# Tuning a minibinder against a DUF448 protein from Helicobacter pametensis

A tyrosine flanked by glycines sits in a loop of the target, the DUF448 domain-containing protein from Helicobacter pametensis. It offers a binder an aromatic ring, a hydroxyl group and accessible backbone on either side. Every structure and binding outcome here comes from computation, not from experiment.

Target sequence: MADFEKMHSLASAKSIRMCVVCRNRFVQKDLLRLSMRGDGLKVFDGYGRSFYLCPECLKNPKSEDRLAKIKKFDAQARHQMKEIIVLWESRSRNLLQS

Starting binder, 90 residues: MELILKIKDSATKKEIEKKIADFLEKELAKELGKPVEVFMPEEPINGIVGWIKFNGKWYLLYAEDVDDDSIQVFIFEIEGKFYRLIIIWV

Backbone model:
């Protein structure tokens, strides 16, 4: 057994990452972490080259186009980004509604 | 001990999981002299990305926080020896 909670908590608390769109720095846990793999654009699920988006850029409709240019999204990835945003907002509404 | 595995960005999640499991089973069996089984859960939980079964015991495979988007590092300890699996995204 290892102190995975302790190790994970300490790393998250100290980690600073840059939002790929606005390039401002944030605590890692405050950012949406995404990865682009052969099976598409996903919320980070443990594997893959990843990048980060801050909540303000997530709410800004211009950010999707900028992100798509920065990361060279194809049509599938653009569609997946819209789905990720909808799911993210839907989870927030579901928590409030349940 | 450091183990290095290159994986293409074009790989799918299932391909990545298989590559990691196969690689670790092969390399750890050579290092430890006995068979090793590696299990990759469908979703990582609190930094745990997998399980290693060796010599009747279970060991956790943890994600290490790394500020470099071109690699991922997973760590584990078997019988007092520490290992790092370094994934290089290519």
């Amino acid at each position: 057994m290892a102190d995975f909670e302790k190790m994970h908590s300490l790393a998250s608390a100290k980690s600073i990452r840059m939002c790929v769109v606005c390039r401002n720095r944030f605590v890692q846990k405050d950012l949406l972490r995404l990865s682009m793999r052969g099976d598409g654009l996903k919320v980070f699920d443990g594997y893959g080259r990843s990048f980060y988006l801050c909540p303000e850029c997530l709410k800004n409709p211009k950010s999707e186009d900028r992100l798509a240019k920065i990361k060279k999204f194809d049509a599938q990835a653009r569609h997946q980004m819209k789905e990720i945003i909808v799911l993210w907002e839907s989870r927030s509404r579901n928590l409030l509604q349940s | 001990m450091e183990l290095i595995l290159k994986i293409k960005d074009s790989a799918t999640k299932k391909e990545i999981e298989k590559k990691i499991a196969d690689f670790l089973e092969k390399e750890l069996a050579k290092e430890l002299g006995k068979p090793v089984e590696v299990f990759m859960p469908e979703e990582p939980i609190n930094g745990i990305v997998g399980w290693i079964k060796f010599n009747g015991k279970w060991y956790l495979l943890y994600a290490e926080d790394v500020d470099d988007d071109s690699i991922q590092v997973f760590i584990f300890e078997i019988e007092g020896k520490f290992y790092r699996l370094i994934i290089i995204w290519v």

The starting model surrounds that tyrosine, the target's Tyr47, with residues from the binder's first helix and its strands. The binder also reaches the target's Arg17, Arg49 and N-terminal helix. All edits are to the binder, and each design is compared with the parent sequence, the best one so far.

## 1. P41K + I75L + W89Y

With P41K + I75L + W89Y, predicted affinity rises. On the binder's last strand, Tyr89 gives up the tryptophan's contact with target Tyr47 but adds a hydrogen bond to the backbone of target Gly48. Binder Leu75 reaches target Phe4 as well as Met7, while the new Lys41 only grazes the target. Better hydrogen bonding and nonpolar fit may both contribute. This becomes the parent sequence.

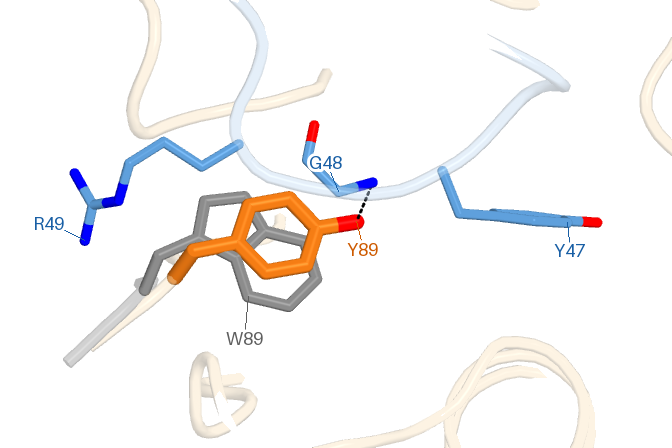
W89Y beside target Tyr47, Gly48 and Arg49, with the old side chain gray, the new one orange and target residues blue. Here and below, any dashes link polar atoms that lie close in one sampled model; some don't hold up in repeat predictions, and the text doesn't count them.

## 2. K13E + E17Q + S70N

K13E + E17Q + S70N is strongly disfavored by the calculation, which finds no reliable binding arrangement. In the parent sequence, binder Lys13 lies against target Arg37, Asp45 and Tyr47 and hydrogen-bonds to Asp39. Reversing its charge near these aspartates is a plausible cause, although the other edits also alter interface positions.

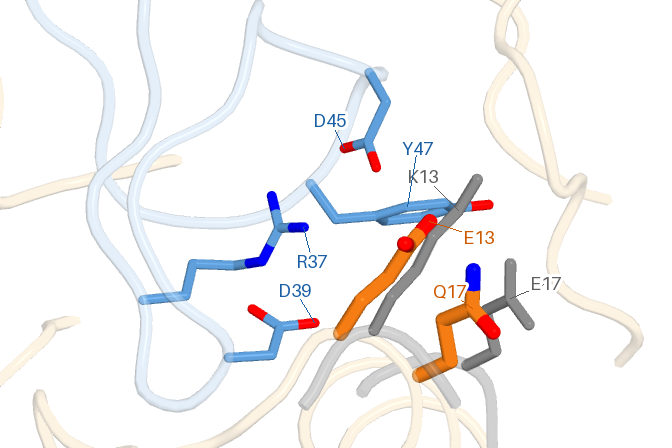
K13E and E17Q with target Arg37, Asp39, Asp45 and Tyr47.

## 3. A11Q + T12K + E77I

The A11Q + T12K + E77I design is predicted to bind more weakly. Binder Gln11 keeps the backbone hydrogen bond to target Gly38, Lys12 adds contact with that glycine, and Ile77 settles against target Phe4. Binder Val66 loses a backbone hydrogen bond to target Arg17, but the contacts give no clear explanation.

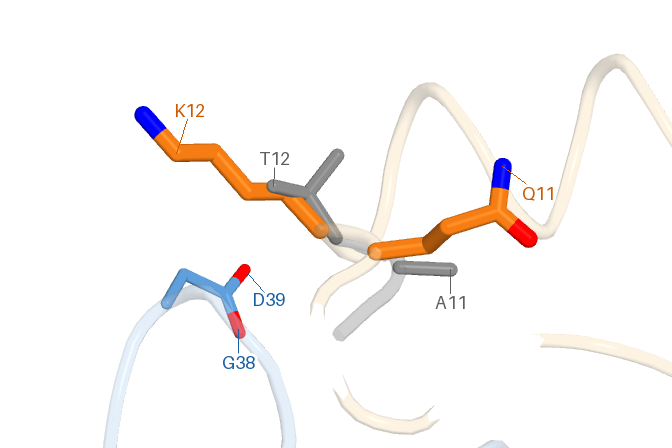
T12K and A11Q near target Gly38 and Asp39.

## 4. N46L + S70D + F74Y

Predicted affinity falls sharply with N46L + S70D + F74Y, and the binder cannot be placed with confidence. In the parent sequence, binder Asn46 hydrogen-bonds to target His8, and Phe74 rests against target Tyr47. An added hydroxyl might crowd the tyrosine, or leucine might reshape the binder loop; this design cannot separate the edits.

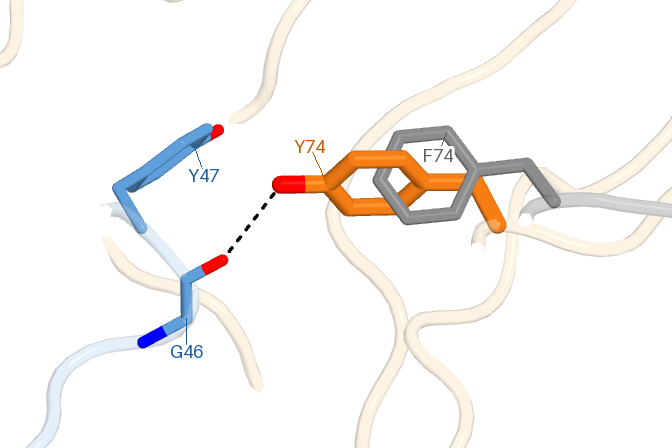
F74Y beside target Gly46 and Tyr47.

## 5. I16V + G47L + D67A + S70V

I16V + G47L + D67A + S70V is expected to reduce affinity greatly, and no dependable complex emerges. Valine shortens binder Ile16, which touches target Arg37 and Tyr47. Alanine removes the charge that pairs binder Asp67 with target Arg17. Replacing the binder's Gly47 could also strain its loop.

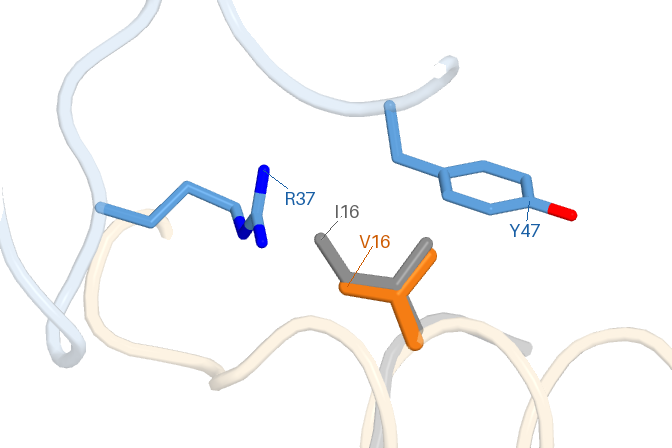
I16V with target Arg37 and Tyr47.

## 6. I20V + M40F + D67T

The calculation strongly disfavors I20V + M40F + D67T and leaves the binder's placement uncertain. Binder Ile20 and Met40 both line the space around target Tyr47, so shrinking one and stiffening the other may spoil the fit. Threonine also cannot replace the binder's Asp67 salt bridge to target Arg17.

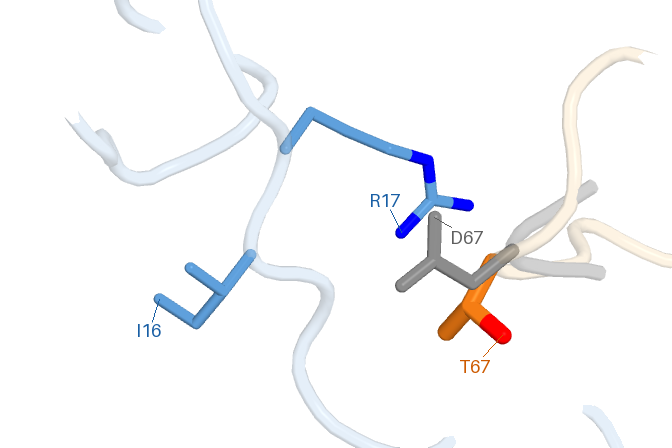
D67T near target Ile16 and Arg17.

## 7. D67Y

D67Y alone is predicted to bind more weakly. The binder's new tyrosine still lies against target Arg17, but the salt bridge is gone. This isolated edit suggests that the negative charge matters here, and that its loss contributed in designs 5 and 6.

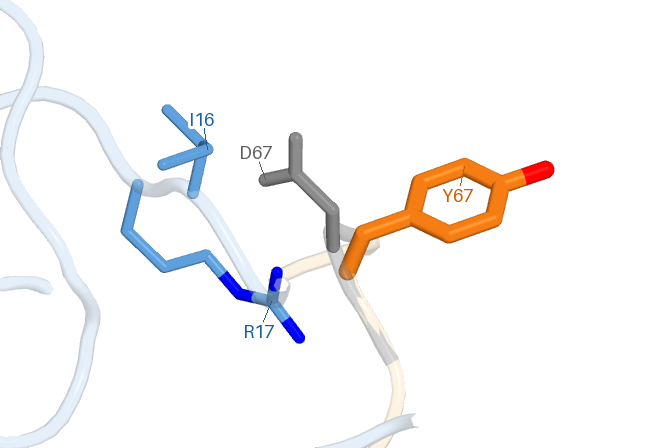
D67Y near target Ile16 and Arg17.

## 8. K13Q + I16V + Y62I + V90I

For K13Q + I16V + Y62I + V90I, predicted affinity falls steeply, with no trustworthy model of the complex. The binder's first helix loses the Lys13 charge and some Ile16 bulk beside target Tyr47. Its Tyr62 ring, which meets target Phe4, also disappears, while position 90 had only brushed the target. Several losses may add up.

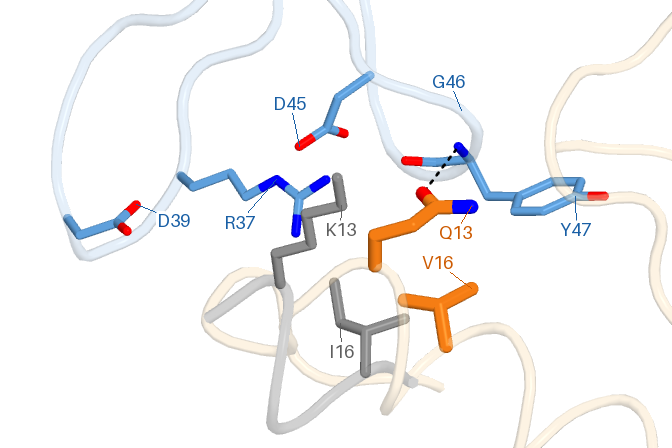
K13Q and I16V with target Arg37, Asp39, Asp45, Gly46 and Tyr47.

## 9. A63S + D69E + Y83F

A63S + D69E + Y83F is favored by the calculation. Binder Glu69 keeps the aspartate's backbone hydrogen bond to target Ser50 and salt bridge to Lys71, and its longer side chain also meets target Arg49. Binder Ser63 gains a hydrogen bond involving backbone with target His8, while Phe83 stays off the interface. Either gain could explain the result. Binder Val66 loses the same bond as in design 3, so that bond seems dispensable. These edits join the parent sequence.

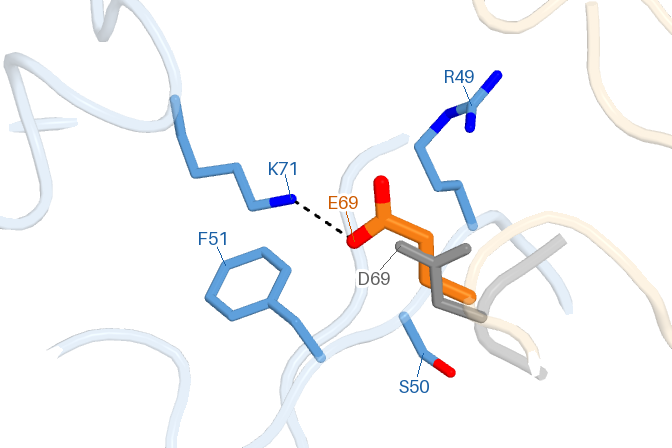
D69E with target Arg49, Ser50, Phe51 and Lys71.

## 10. D9S + Q72E + V90T

The D9S + Q72E + V90T design is predicted to bind far more weakly, and its docking is unresolved. Binder Gln72 normally hydrogen-bonds to the backbone of target Gly46 and Gly48. Glutamate has a similar shape but lacks the amide's hydrogen-bond donor, which may be costly here. The binder also gives up the Asp9 salt bridge to target Arg49.

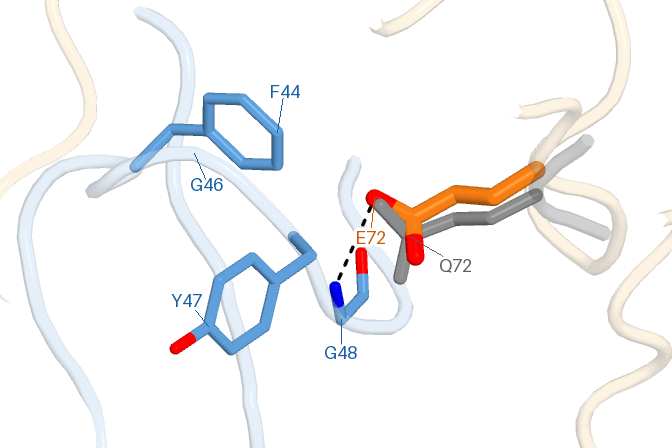
Q72E with target Phe44, Gly46, Tyr47 and Gly48.

## 11. E17R

E17R is expected to enhance affinity. The binder's new arginine lies against target Tyr47, as the glutamate did. Elsewhere, binder Lys41 gains a backbone hydrogen bond with that tyrosine and Pro44 meets target Gly46, though binder Glu43 comes near the like-charged target Asp45. Arginine suits aromatic neighbors and may help the loop settle. It enters the parent sequence.

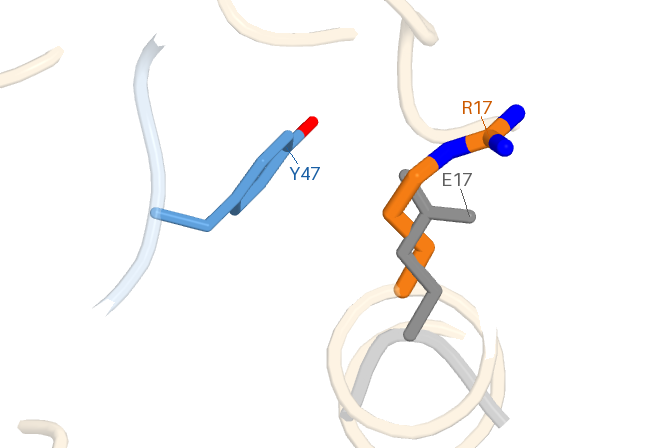
E17R beside target Tyr47.

## 12. K13R + I16V + E64D + F82I

Predicted affinity falls a long way with K13R + I16V + E64D + F82I. Binder Arg13 keeps the salt bridge to target Asp45 and adds one to Asp39, but approaches the positive target Lys42. Binder Val16 loses target Arg37, Ile82 no longer reaches target Phe4, and Asp64 remains peripheral. The new polar contacts apparently do not offset the repulsion or lost packing.

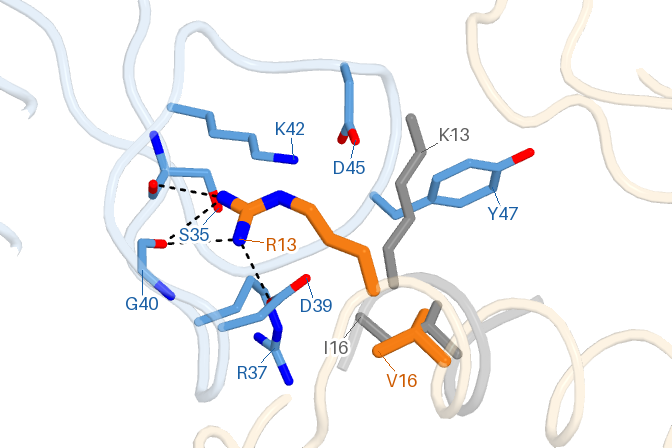
K13R and I16V with target Ser35, Arg37, Asp39, Gly40, Lys42, Asp45 and Tyr47.

## 13. S63H + Q72A + L75V

S63H + Q72A + L75V is heavily disfavored by the calculation, and no convincing complex forms. Alanine removes the binder's Gln72 amide from the target's tyrosine loop. Histidine adds bulk beside target His8, and valine shortens the side chain facing target Phe4. Any of these could be responsible.

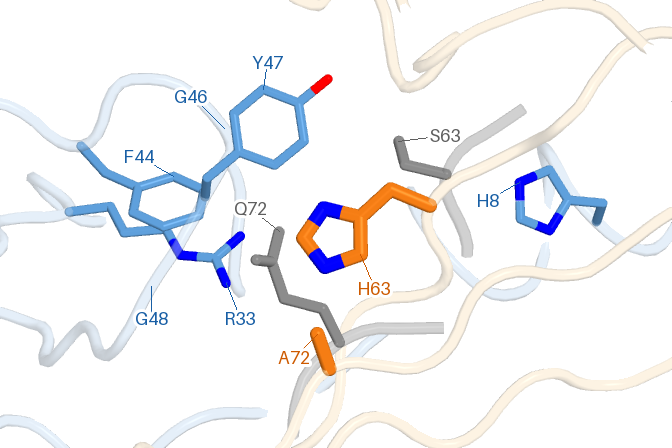
Q72A and S63H with target His8, Arg33, Phe44, Gly46, Tyr47 and Gly48.

## 14. I4N

I4N leaves predicted affinity essentially unchanged. Neither side chain at this position on the binder's first strand makes lasting contact with the target. Binder Glu43 moves away from target Asp45 without evident benefit, and the parent sequence keeps its isoleucine.

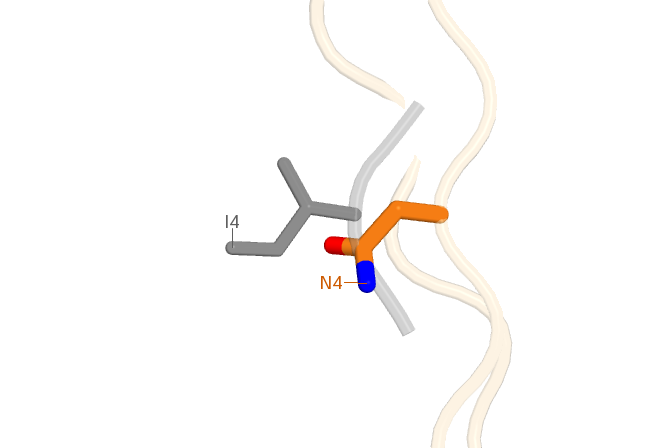
I4N, with no target residue close enough to be drawn.

## 15. Y62F + Q72Y + Y89E

Y62F + Q72Y + Y89E is expected to reduce affinity severely, with the binding geometry left in doubt. The binder's Gln72 and Tyr89 both hydrogen-bond to the backbone of target Gly48, and replacing them together probably undermines that hold. Binder position 62 keeps its ring but loses its hydroxyl beside target Phe4 and His8.

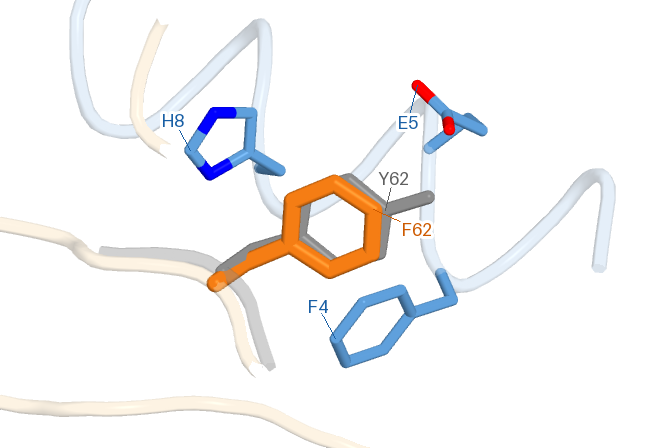
Y62F laid onto the earlier design's pose, with target Phe4, Glu5 and His8.

## 16. M40E + D65E + L75M

M40E + D65E + L75M is disfavored by the calculation. Binder Glu40 and Arg17 now hydrogen-bond to target Tyr47, but binder Lys41 and Val49 lose their backbone hydrogen bonds with it. Binder Glu65 trades target Ser15 and Arg17 for a salt bridge to Arg33. Binder Met75 shifts from target Phe4 to Met7 and His8. The new contacts seem a poor exchange.

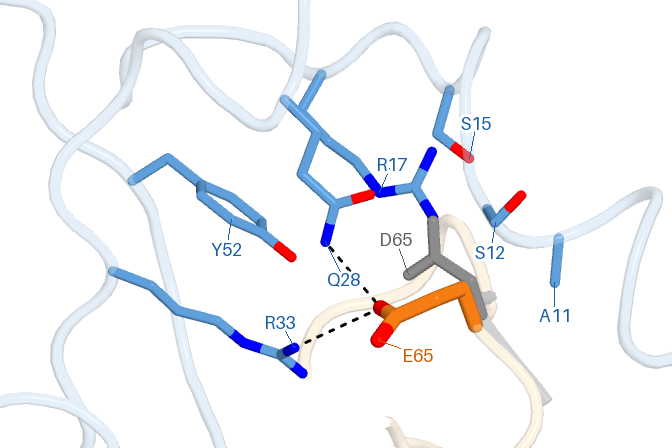
D65E with target Ala11, Ser12, Ser15, Arg17, Gln28, Arg33 and Tyr52.

## 17. A11G + E69D + L75F

With A11G + E69D + L75F, the binder is predicted to bind much more weakly. Its Gly11 loses the backbone hydrogen bond to target Gly38, and nearby binder Lys13 lets go of target Arg37, Asp39 and Asp45. Glycine's flexibility may loosen this segment. Binder Asp69 also loses target Arg49, which binder Ser70 picks up, and Phe75 makes no stable target contact.

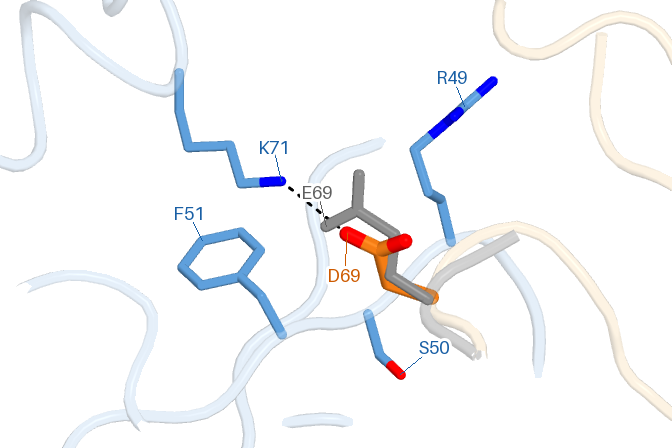
E69D with target Arg49, Ser50, Phe51 and Lys71.

## 18. D9S + W51E + L61I + S70D

Predicted affinity rises with D9S + W51E + L61I + S70D. Binder Asp70 forms a salt bridge to target Arg49, while binder Ser9 hydrogen-bonds to it and Glu69 gives up its own salt bridge there. The arginine thus changes acidic partners. Binder Glu51 and Ile61 lie off the interface, though indirect effects remain possible. D9S and S70D each appeared in a disfavored design earlier, a reminder that a group's outcome need not apply to each member. All these edits are kept.

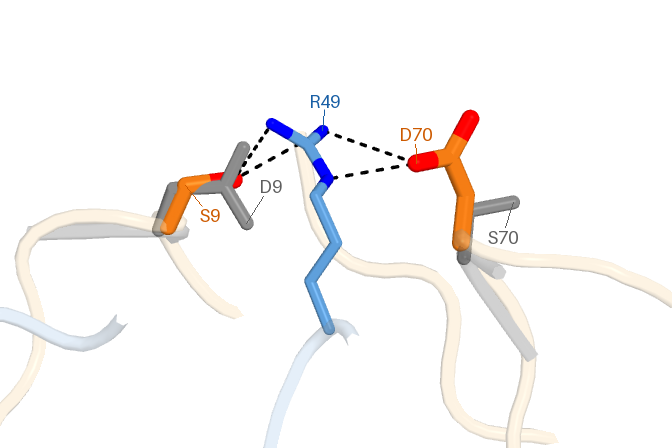
D9S and S70D around target Arg49.

## What the target asks of a binder

The best design combines the edits of designs 1, 9, 11 and 18 and is predicted to bind far more tightly than the starting binder, with a confidently modelled interface.

Final sequence: MELILKIKSSATKKEIRKKIADFLEKELAKELGKPVEVFMKEEPINGIVGEIKFNGKWYLIYSEDVDDEDIQVFLFEIEGKFFRLIIIYV

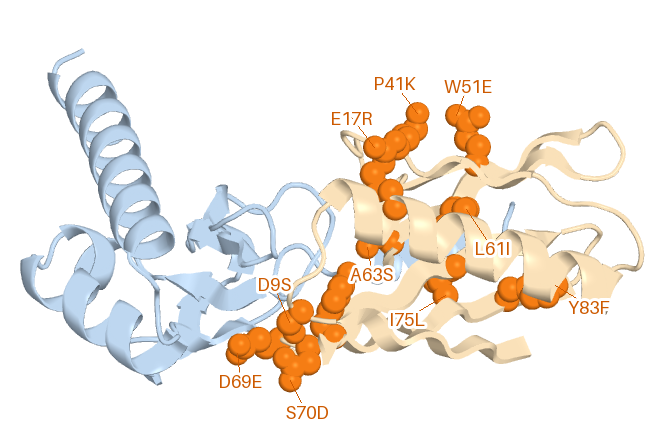
The final complex, with the target pale blue, the binder pale orange and side chains that differ from the start as orange spheres.

The predictions favor enclosing target Tyr47 with the binder's nonpolar Ile16, Ile20, Met40 and Phe74, together with its Arg17. They favor hydrogen-bond donors, binder Gln72 and Tyr89, against the neighboring target backbone, and binder Lys13 beside target Asp45.

The target's basic residues appear to want acidic partners: binder Asp65 and Asp67 for Arg17, binder Asp70 for Arg49, and binder Glu69 for Lys71. Target Phe4 is best served in these models by the binder's Tyr62, Leu75 and Phe82.

The calculations argue against removing the charge at binder position 67. Designs that replace binder Lys13, Gln72 or Leu75, shorten Ile16 or put glycine at position 11 also fare poorly. Those warnings come from grouped edits, however; among the edits that shift predicted affinity, only E17R and D67Y are tested alone.